The starting design was an antibody Fv set against the HRDC domain of ribonuclease D from Musicola paradisiaca. Every structure and binding effect described here was predicted by computation, not measured.

Target sequence: KGRHLACLQKLADWRLRKARERDSAVNFIVREEHLGQVARYLPGSLGELGALGLSGPEIRYHGKTLLELVAETQTMDAAE

Starting design: VH: EVTLKESGPALVKPTQTLTLTCTFSGFPFNIRRMAVGWIRQPPGKALEWLANISFRGREYYNPSLKNRLTISKDTSKNQVVLTMTNMDPVDTATYYCARVLDDILDVWGQGTMVTVSS VL: DIQMTQSPSSLSASVGDRVTITCLASEDIDGALAWYQQKPGKAPKLLIYAADKLESGVPSRFSGSGSGTDYTLTISSLQPEDFATYYCQQTILIPYTFGGGTKVEIK

Predicted starting complex, target first:
Amino acid sequence: KGRHLACLQKLADWRLRKARERDSAVNFIVREEHLGQVARYLPGSLGELGALGLSGPEIRYHGKTLLELVAETQTMDAAE
Amino acid sequence: EVTLKESGPALVKPTQTLTLTCTFSGFPFNIRRMAVGWIRQPPGKALEWLANISFRGREYYNPSLKNRLTISKDTSKNQVVLTMTNMDPVDTATYYCARVLDDILDVWGQGTMVTVSS
Amino acid sequence: DIQMTQSPSSLSASVGDRVTITCLASEDIDGALAWYQQKPGKAPKLLIYAADKLESGVPSRFSGSGSGTDYTLTISSLQPEDFATYYCQQTILIPYTFGGGTKVEIK
């Protein structure tokens, strides 16, 4: 719960910053549904992002960053 | 020492279902960036990736074979099982299982040759 | 699917030669490329991952380079144990496709 919530917040903050840099809608960076799936399942590899349904462009352009953000939540204590 | 070993039948008749078991040791299957995968190689030909199953149990398949493949794991036995339906002579190949780390096949089993013929 | 085109399909070389094998991806794979060595009757062995990172235990005469769609495996001074077939594989998008292989033979 805490770890998943922390992950979602990191992903959402990152996506918003990236969208502002590109002057684009947040869904053009990574679709909202996919962001939720990443936060829910905390994937560890690019193959897992594909299994969660992320598109080729999402994985090619943002996959490594998404996995890094997920990994950052691994060092946080989960609130009970 | 990390090892993986494939087991299953050497001969399968056309239309039958192939079941292969990968038994692994020397590593805990307990981190999110890790998976076990299956790859095949027809005699004298190139390698073809078939399927992976991640530590958390998420399966993903080569789309060209998706309707014929099922991958599963039994963590208590350190095993991953691949099932392939409706075998055909063109499926004759050596089948390998391998450890996957960050999408890379870093340790391979010795392989098992499967022949599909009448 | 991302097509991986490997060249040459075979080559003959002498011990001590510098050997270069190329791998061309049909789409940008952003360095997500691995190289494997396979000897007759044996399983493939990982040599290089992430285009240019040497796997532990692999001799330093092996190196990888490239970016975008163009990648190269180099053996700086070919040794007798290096006569094998080499495969590239992209690891960015499923299906994880392999190149057709390059057989390195003794001259």

Numbering runs sequentially along each chain. Binder residues carry a VH or VL label, and unlabelled residues belong to the target.

VH Asp103, in CDR-H3, hydrogen-bonded to the backbone of Leu46 and Gly47, where a target loop enters a helix. CDR-H2 lay against Tyr41, Glu48 and Ala51, while CDR-H1 reached Leu42 and Gln74. The light chain covered Gly56, Ile59 and Arg60.

## Mutant 1: VH Arg33Gly, VH Glu59Lys, VL Leu93Met

VH Arg33 rested on Gly44, VH Glu59 grazed Ala51, and VL Leu93, in CDR-L3, sat against Gly56 and Ile59. With all three replaced, the mutant ranked far lower than the starting design. It had no reliable pose, and no single substitution could be blamed.

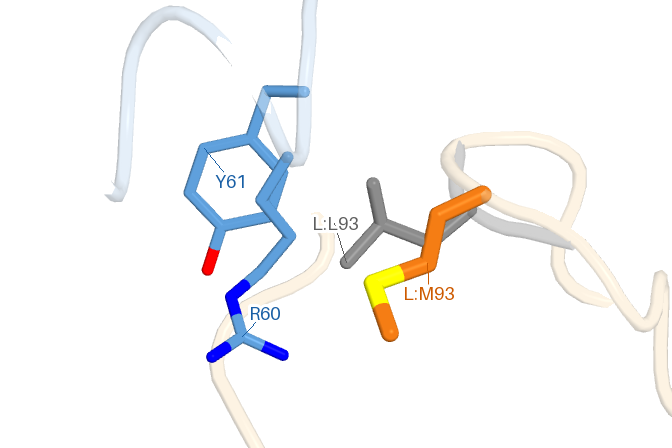
VL Leu93Met near Arg60 and Tyr61, with the old binder overlaid on the new pose (old side chain gray, new orange, target residues blue). The close-ups each come from a single predicted structure, whose polar contacts are dashed; the text follows the consensus of the predictions, so the two can differ.

## Mutant 2: VH Ile31Pro, VL Ile92Leu, VL Leu93Met

VH Ile31 had no lasting target contact, VL Ile92 leaned on Arg60, and VL Leu93 met Gly56 and Ile59. This combination also ranked far lower. Its placement was too uncertain for contacts to explain why.

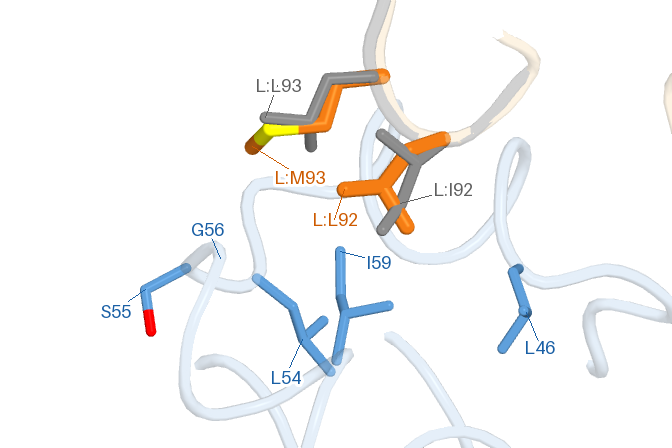
VL Ile92Leu and Leu93Met near Leu46, Gly56 and Ile59, with the old binder overlaid on the new pose.

## Mutant 3: VL Leu93Met

Here only the leucine against Gly56 and Ile59 changed. The mutant ranked far lower, again without a dependable pose, leaving the starting design as the incumbent. In this background, flexible methionine may have braced the loop less well than branched leucine.

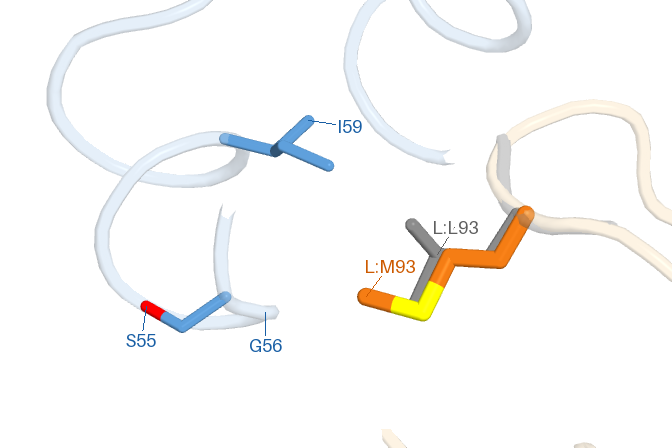
VL Leu93Met near Ser55, Gly56 and Ile59, with the old binder overlaid on the new pose.

## Mutant 4: VH Phe29Leu, VL Leu93Met, VL Ile94Met

The same substitution beside Gly56 and Ile59 came with changes to VH Phe29 and VL Ile94, neither of which consistently touched the target. The trio ranked far higher and became the incumbent.

VL Met93 now lay against Gly50 and Ile59. VL Met94 covered Gly47, Glu48 and Ala51, and its backbone hydrogen-bonded to that of Gly47. VH Leu29 stayed out of the interface. Among other shifts, VH Tyr60 gained a hydrogen bond to Glu48, while VH Ser54 lost its packing there.

Glycines leave a helix face open to close approach, and the altered CDR-L3 probably fitted it better. No substitution earned sole credit, but the effect of VL Met93 evidently depended on its companions.

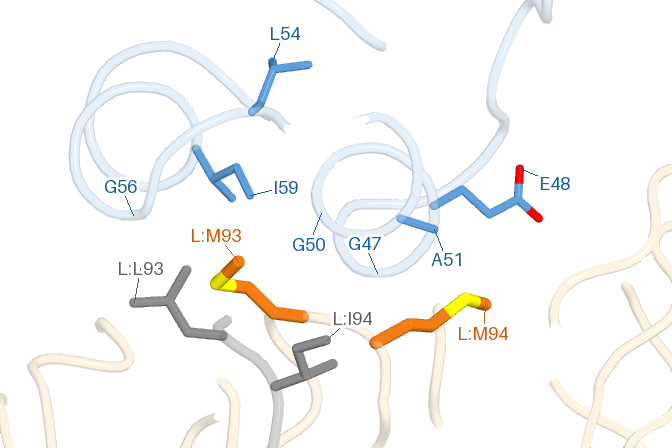
VL Leu93Met and Ile94Met with Gly47, Glu48, Gly50, Ala51 and Ile59.

## Mutant 5: VL Ile92Leu

In the incumbent, VL Ile92 touched Ile59 and shared a backbone hydrogen bond with Gly47. Leucine ranked slightly higher and was carried forward. It kept both contacts and added Arg60, perhaps because branching farther from the backbone improved its reach.

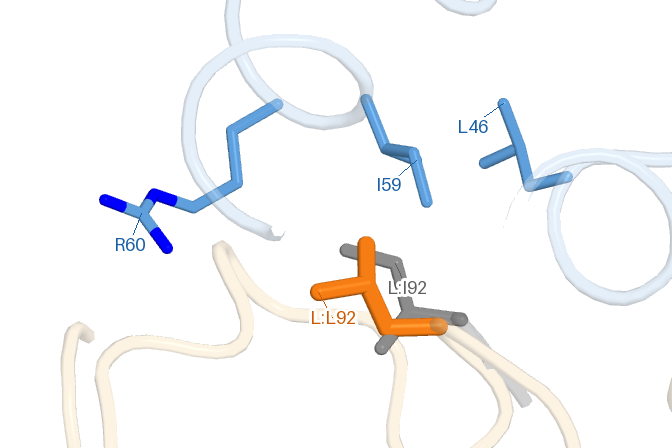
VL Ile92Leu with Leu46, Ile59 and Arg60.

## Mutant 6: VL Asp28Trp

VL Asp28, in CDR-L1, held Arg60 through packing, a backbone hydrogen bond and a salt bridge. The tryptophan mutant ranked lower. Of those three contacts, only the salt bridge disappeared. The cost could have come from the lost charge or from accommodating a bulky ring.

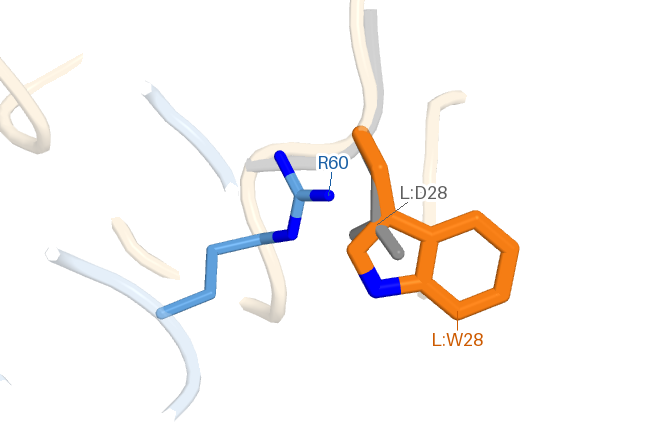
VL Asp28Trp beside Arg60.

## Mutant 7: VH Ser54Tyr

VH Ser54, in CDR-H2, by now only brushed Glu48. Tyrosine left the rank about unchanged and was not kept. It pressed against Glu48 and hydrogen-bonded to Ser45, but VL Leu92 lost its backbone bond to Gly47, so gains and losses may have cancelled.

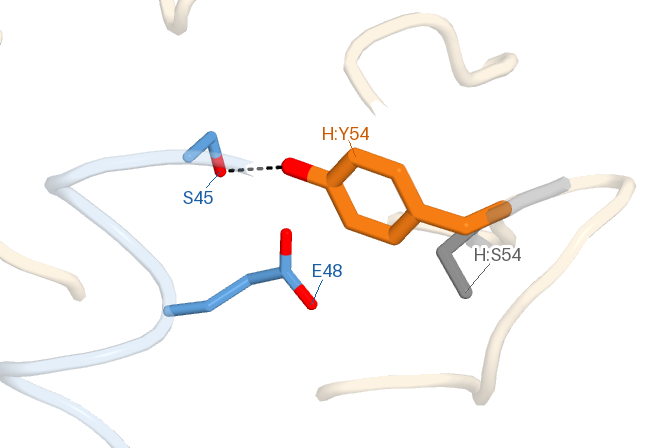
VH Ser54Tyr with Ser45 and Glu48.

## Mutant 8: VL Asp28Gln

Neutral glutamine replaced the aspartate paired with Arg60. The mutant ranked about level with the incumbent, which stayed.

Glutamine kept the packing and backbone bond but lost the salt bridge. VL Asp30 formed one with Arg60 instead, possibly compensating. Lost charge alone therefore seemed a poor explanation for the tryptophan result.

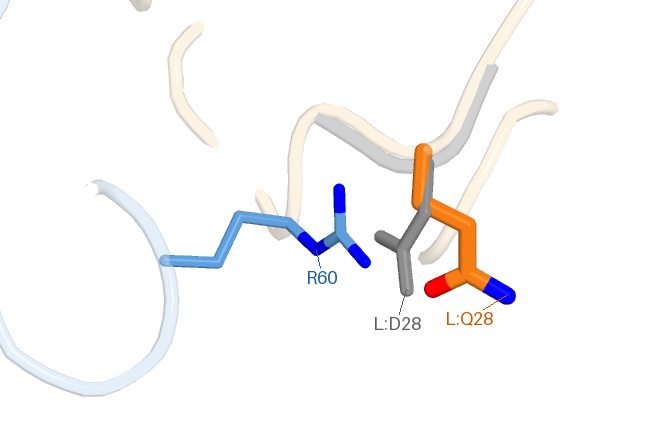
VL Asp28Gln beside Arg60.

## Mutant 9: VL Met93Glu

VL Met93 nestled against Gly50 and Ile59. Glutamate there ranked far lower and yielded no trustworthy pose. Burying a carboxylate on this nonpolar patch would probably strip away its water without supplying a partner for the charge.

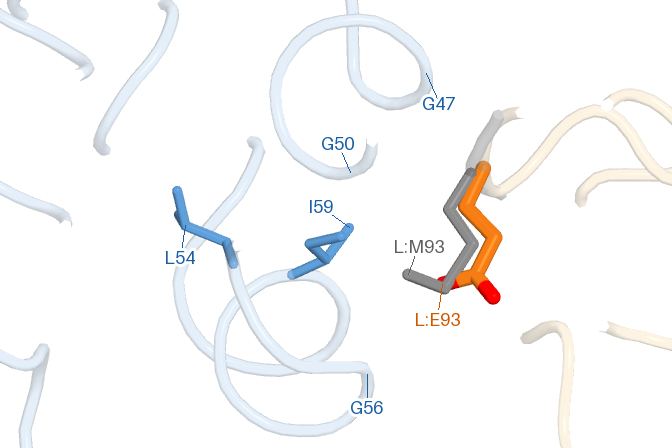
VL Met93Glu with Gly50, Leu54 and Ile59.

## Mutant 10: VL Glu27Leu

VL Glu27, in CDR-L1, formed another salt bridge with Arg60. Swapping it for leucine lowered the rank. Leucine scarcely reached the arginine, and a new salt bridge between VH Arg32 and Glu80 apparently did not make up for it. An acidic side chain seemed better suited to this spot.

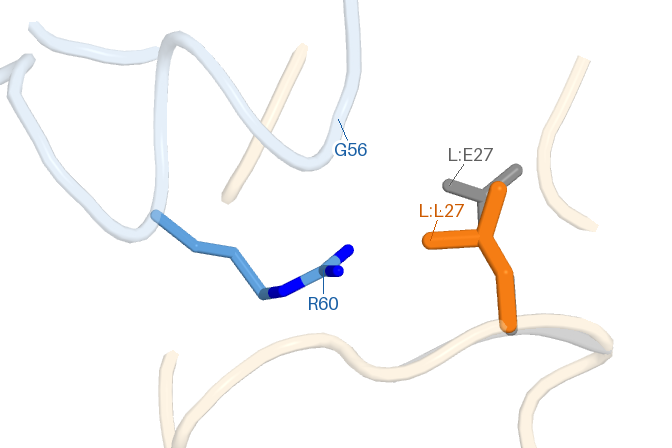
VL Glu27Leu with Gly56 and Arg60.

## Mutant 11: VL Met93Tyr

The methionine against Gly50 and Ile59 gave way to an aromatic residue. This mutant ranked far lower and could not be placed with confidence. A rigid ring with a polar tip was probably a poor fit so close to the target's backbone.

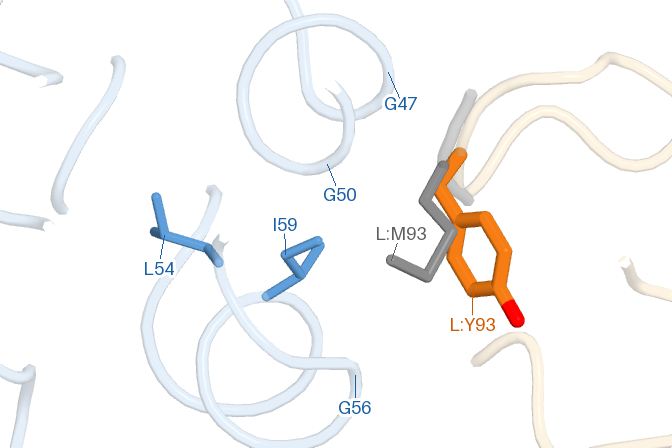
VL Met93Tyr with Gly50, Leu54 and Ile59.

## Mutant 12: VH Arg33Thr, VH Asp103Ser, VL Asp30Gln

VH Arg33 skimmed Gly44, VL Asp30 rested on Arg60, and VH Asp103 hydrogen-bonded to Ser45 and the backbone of Leu46 and Gly47. Together the substitutions ranked far lower, with no reliable pose.

A carboxylate suits the exposed backbone NH groups at the start of a helix, making the loss of VH Asp103 a plausible cause. That substitution was not tested alone, however.

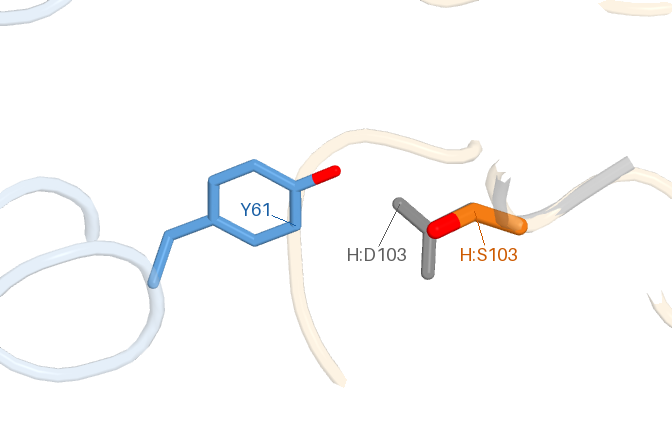
VH Asp103Ser near Tyr61, with the old binder overlaid on the new pose.

## Mutant 13: VH Ser54Asn

Asparagine replaced the serine that just reached Glu48. It ranked higher, and this mutant became the incumbent.

VH Asn54 both packed against Glu48 and hydrogen-bonded to it. Nearby, VH Arg56 settled onto Leu42 and bonded to its backbone. The amide likely had the length to donate a hydrogen bond to the carboxylate without the disturbance that came with tyrosine.

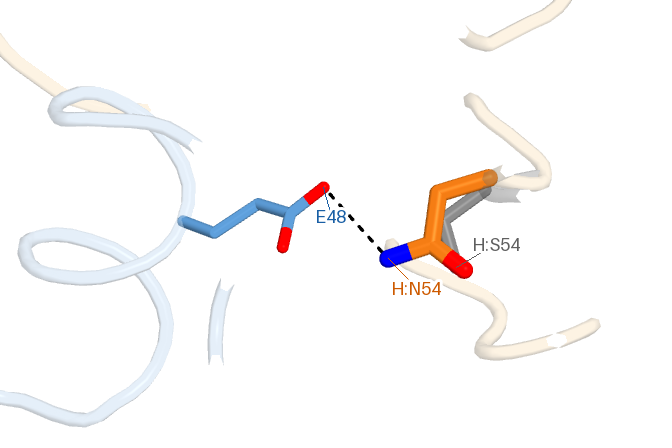
VH Ser54Asn beside Glu48.

## Mutant 14: VL Asp28Gln

VL Asp28 still formed its salt bridge with Arg60 when glutamine was tried in the new background. Again the rank hardly moved, and aspartate stayed. The bridge was lost while the packing and backbone bond survived. New hydrogen bonds from VH Asn30 to Glu80 and VH Arg58 to the Tyr41 backbone brought no net benefit.

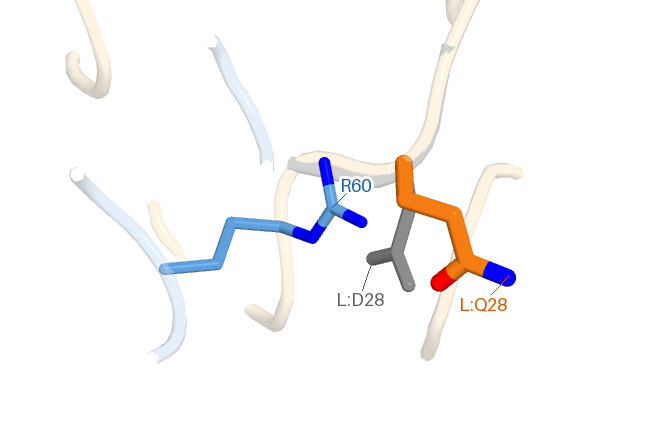
VL Asp28Gln next to Arg60.

## Mutant 15: VL Met94Gln

VL Met94 spanned Gly47, Glu48 and Ala51. Glutamine, similar in length but polar, ranked slightly lower.

The backbone bond to Gly47 persisted, but packing against Glu48 went, as did the hydrogen bond from VH Tyr60 to that residue. VL Glu27 regained a salt bridge to Arg60 that the incumbent lacked. The looser fit around Glu48 may account for the small drop.

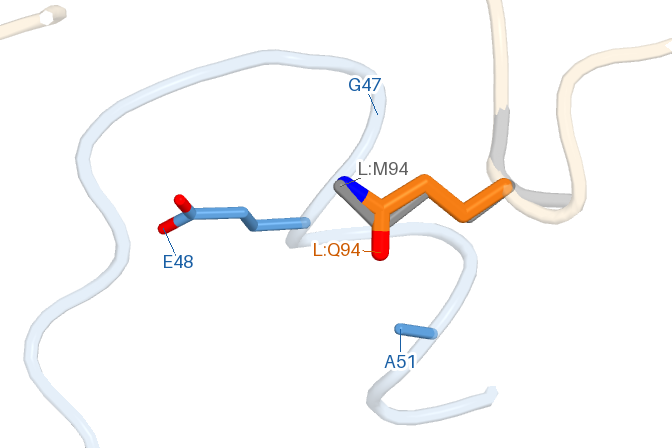
VL Met94Gln with Gly47, Glu48 and Ala51.

## Mutant 16: VL Asp28Glu

This substitution lengthened the acid paired with Arg60 by one carbon. The mutant ranked about the same and was not adopted. Glutamate kept the packing and backbone bond but missed the salt bridge, while VH Arg56 gained one with Asp77. Once more, the bridge from VL position 28 looked dispensable.

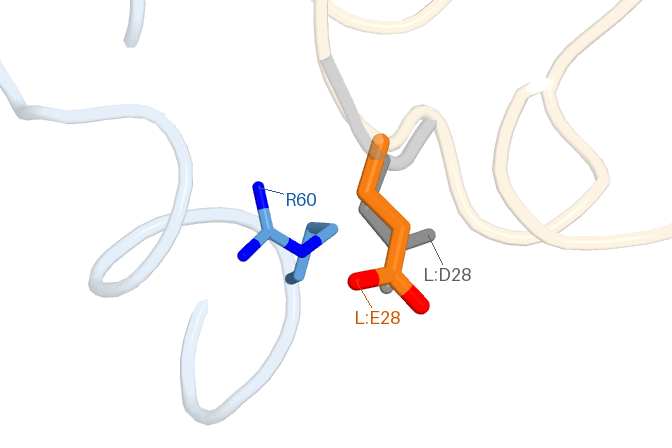
VL Asp28Glu beside Arg60.

## What this target wants

The best design was mutant 13, which ranked far higher than the start and had a confidently predicted interface. It carried VH Phe29Leu and Ser54Asn, together with VL Ile92Leu, Leu93Met and Ile94Met.

Final design: VH: EVTLKESGPALVKPTQTLTLTCTFSGFPLNIRRMAVGWIRQPPGKALEWLANINFRGREYYNPSLKNRLTISKDTSKNQVVLTMTNMDPVDTATYYCARVLDDILDVWGQGTMVTVSS VL: DIQMTQSPSSLSASVGDRVTITCLASEDIDGALAWYQQKPGKAPKLLIYAADKLESGVPSRFSGSGSGTDYTLTISSLQPEDFATYYCQQTLMMPYTFGGGTKVEIK

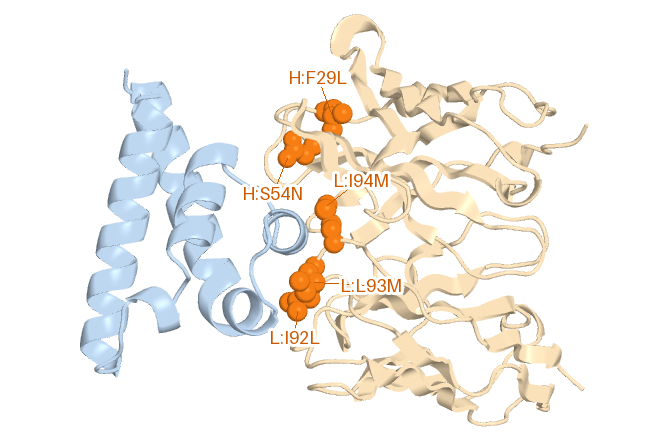
The final complex, with the target pale blue, the binder pale orange and side chains that differ from the start as orange spheres.

The predictions favored a nonpolar, non-aromatic CDR-L3 over Gly47, Gly50, Ala51 and Ile59. VL Leu92, Met93 and Met94 supplied that surface, with the outer two also bonding backbone to backbone with Gly47. VL position 93 was especially sensitive: glutamate and tyrosine ranked far lower, and methionine succeeded only alongside VH Leu29 and VL Met94.

Around that core, they favored well-matched polar partners: VH Asp103 at the start of the helix, and hydrogen-bond donors at VH Asn54 and Tyr60 for Glu48. Near Arg60, glutamate was preferred to leucine at VL position 27, although its salt bridge came and went. VL position 28 accepted aspartate, glutamate or glutamine.

The modelled results argued against acidic or aromatic residues at VL position 93, against hydrophobic replacements at VL positions 27 and 28, and, more tentatively, against giving up the carboxylate at VH position 103.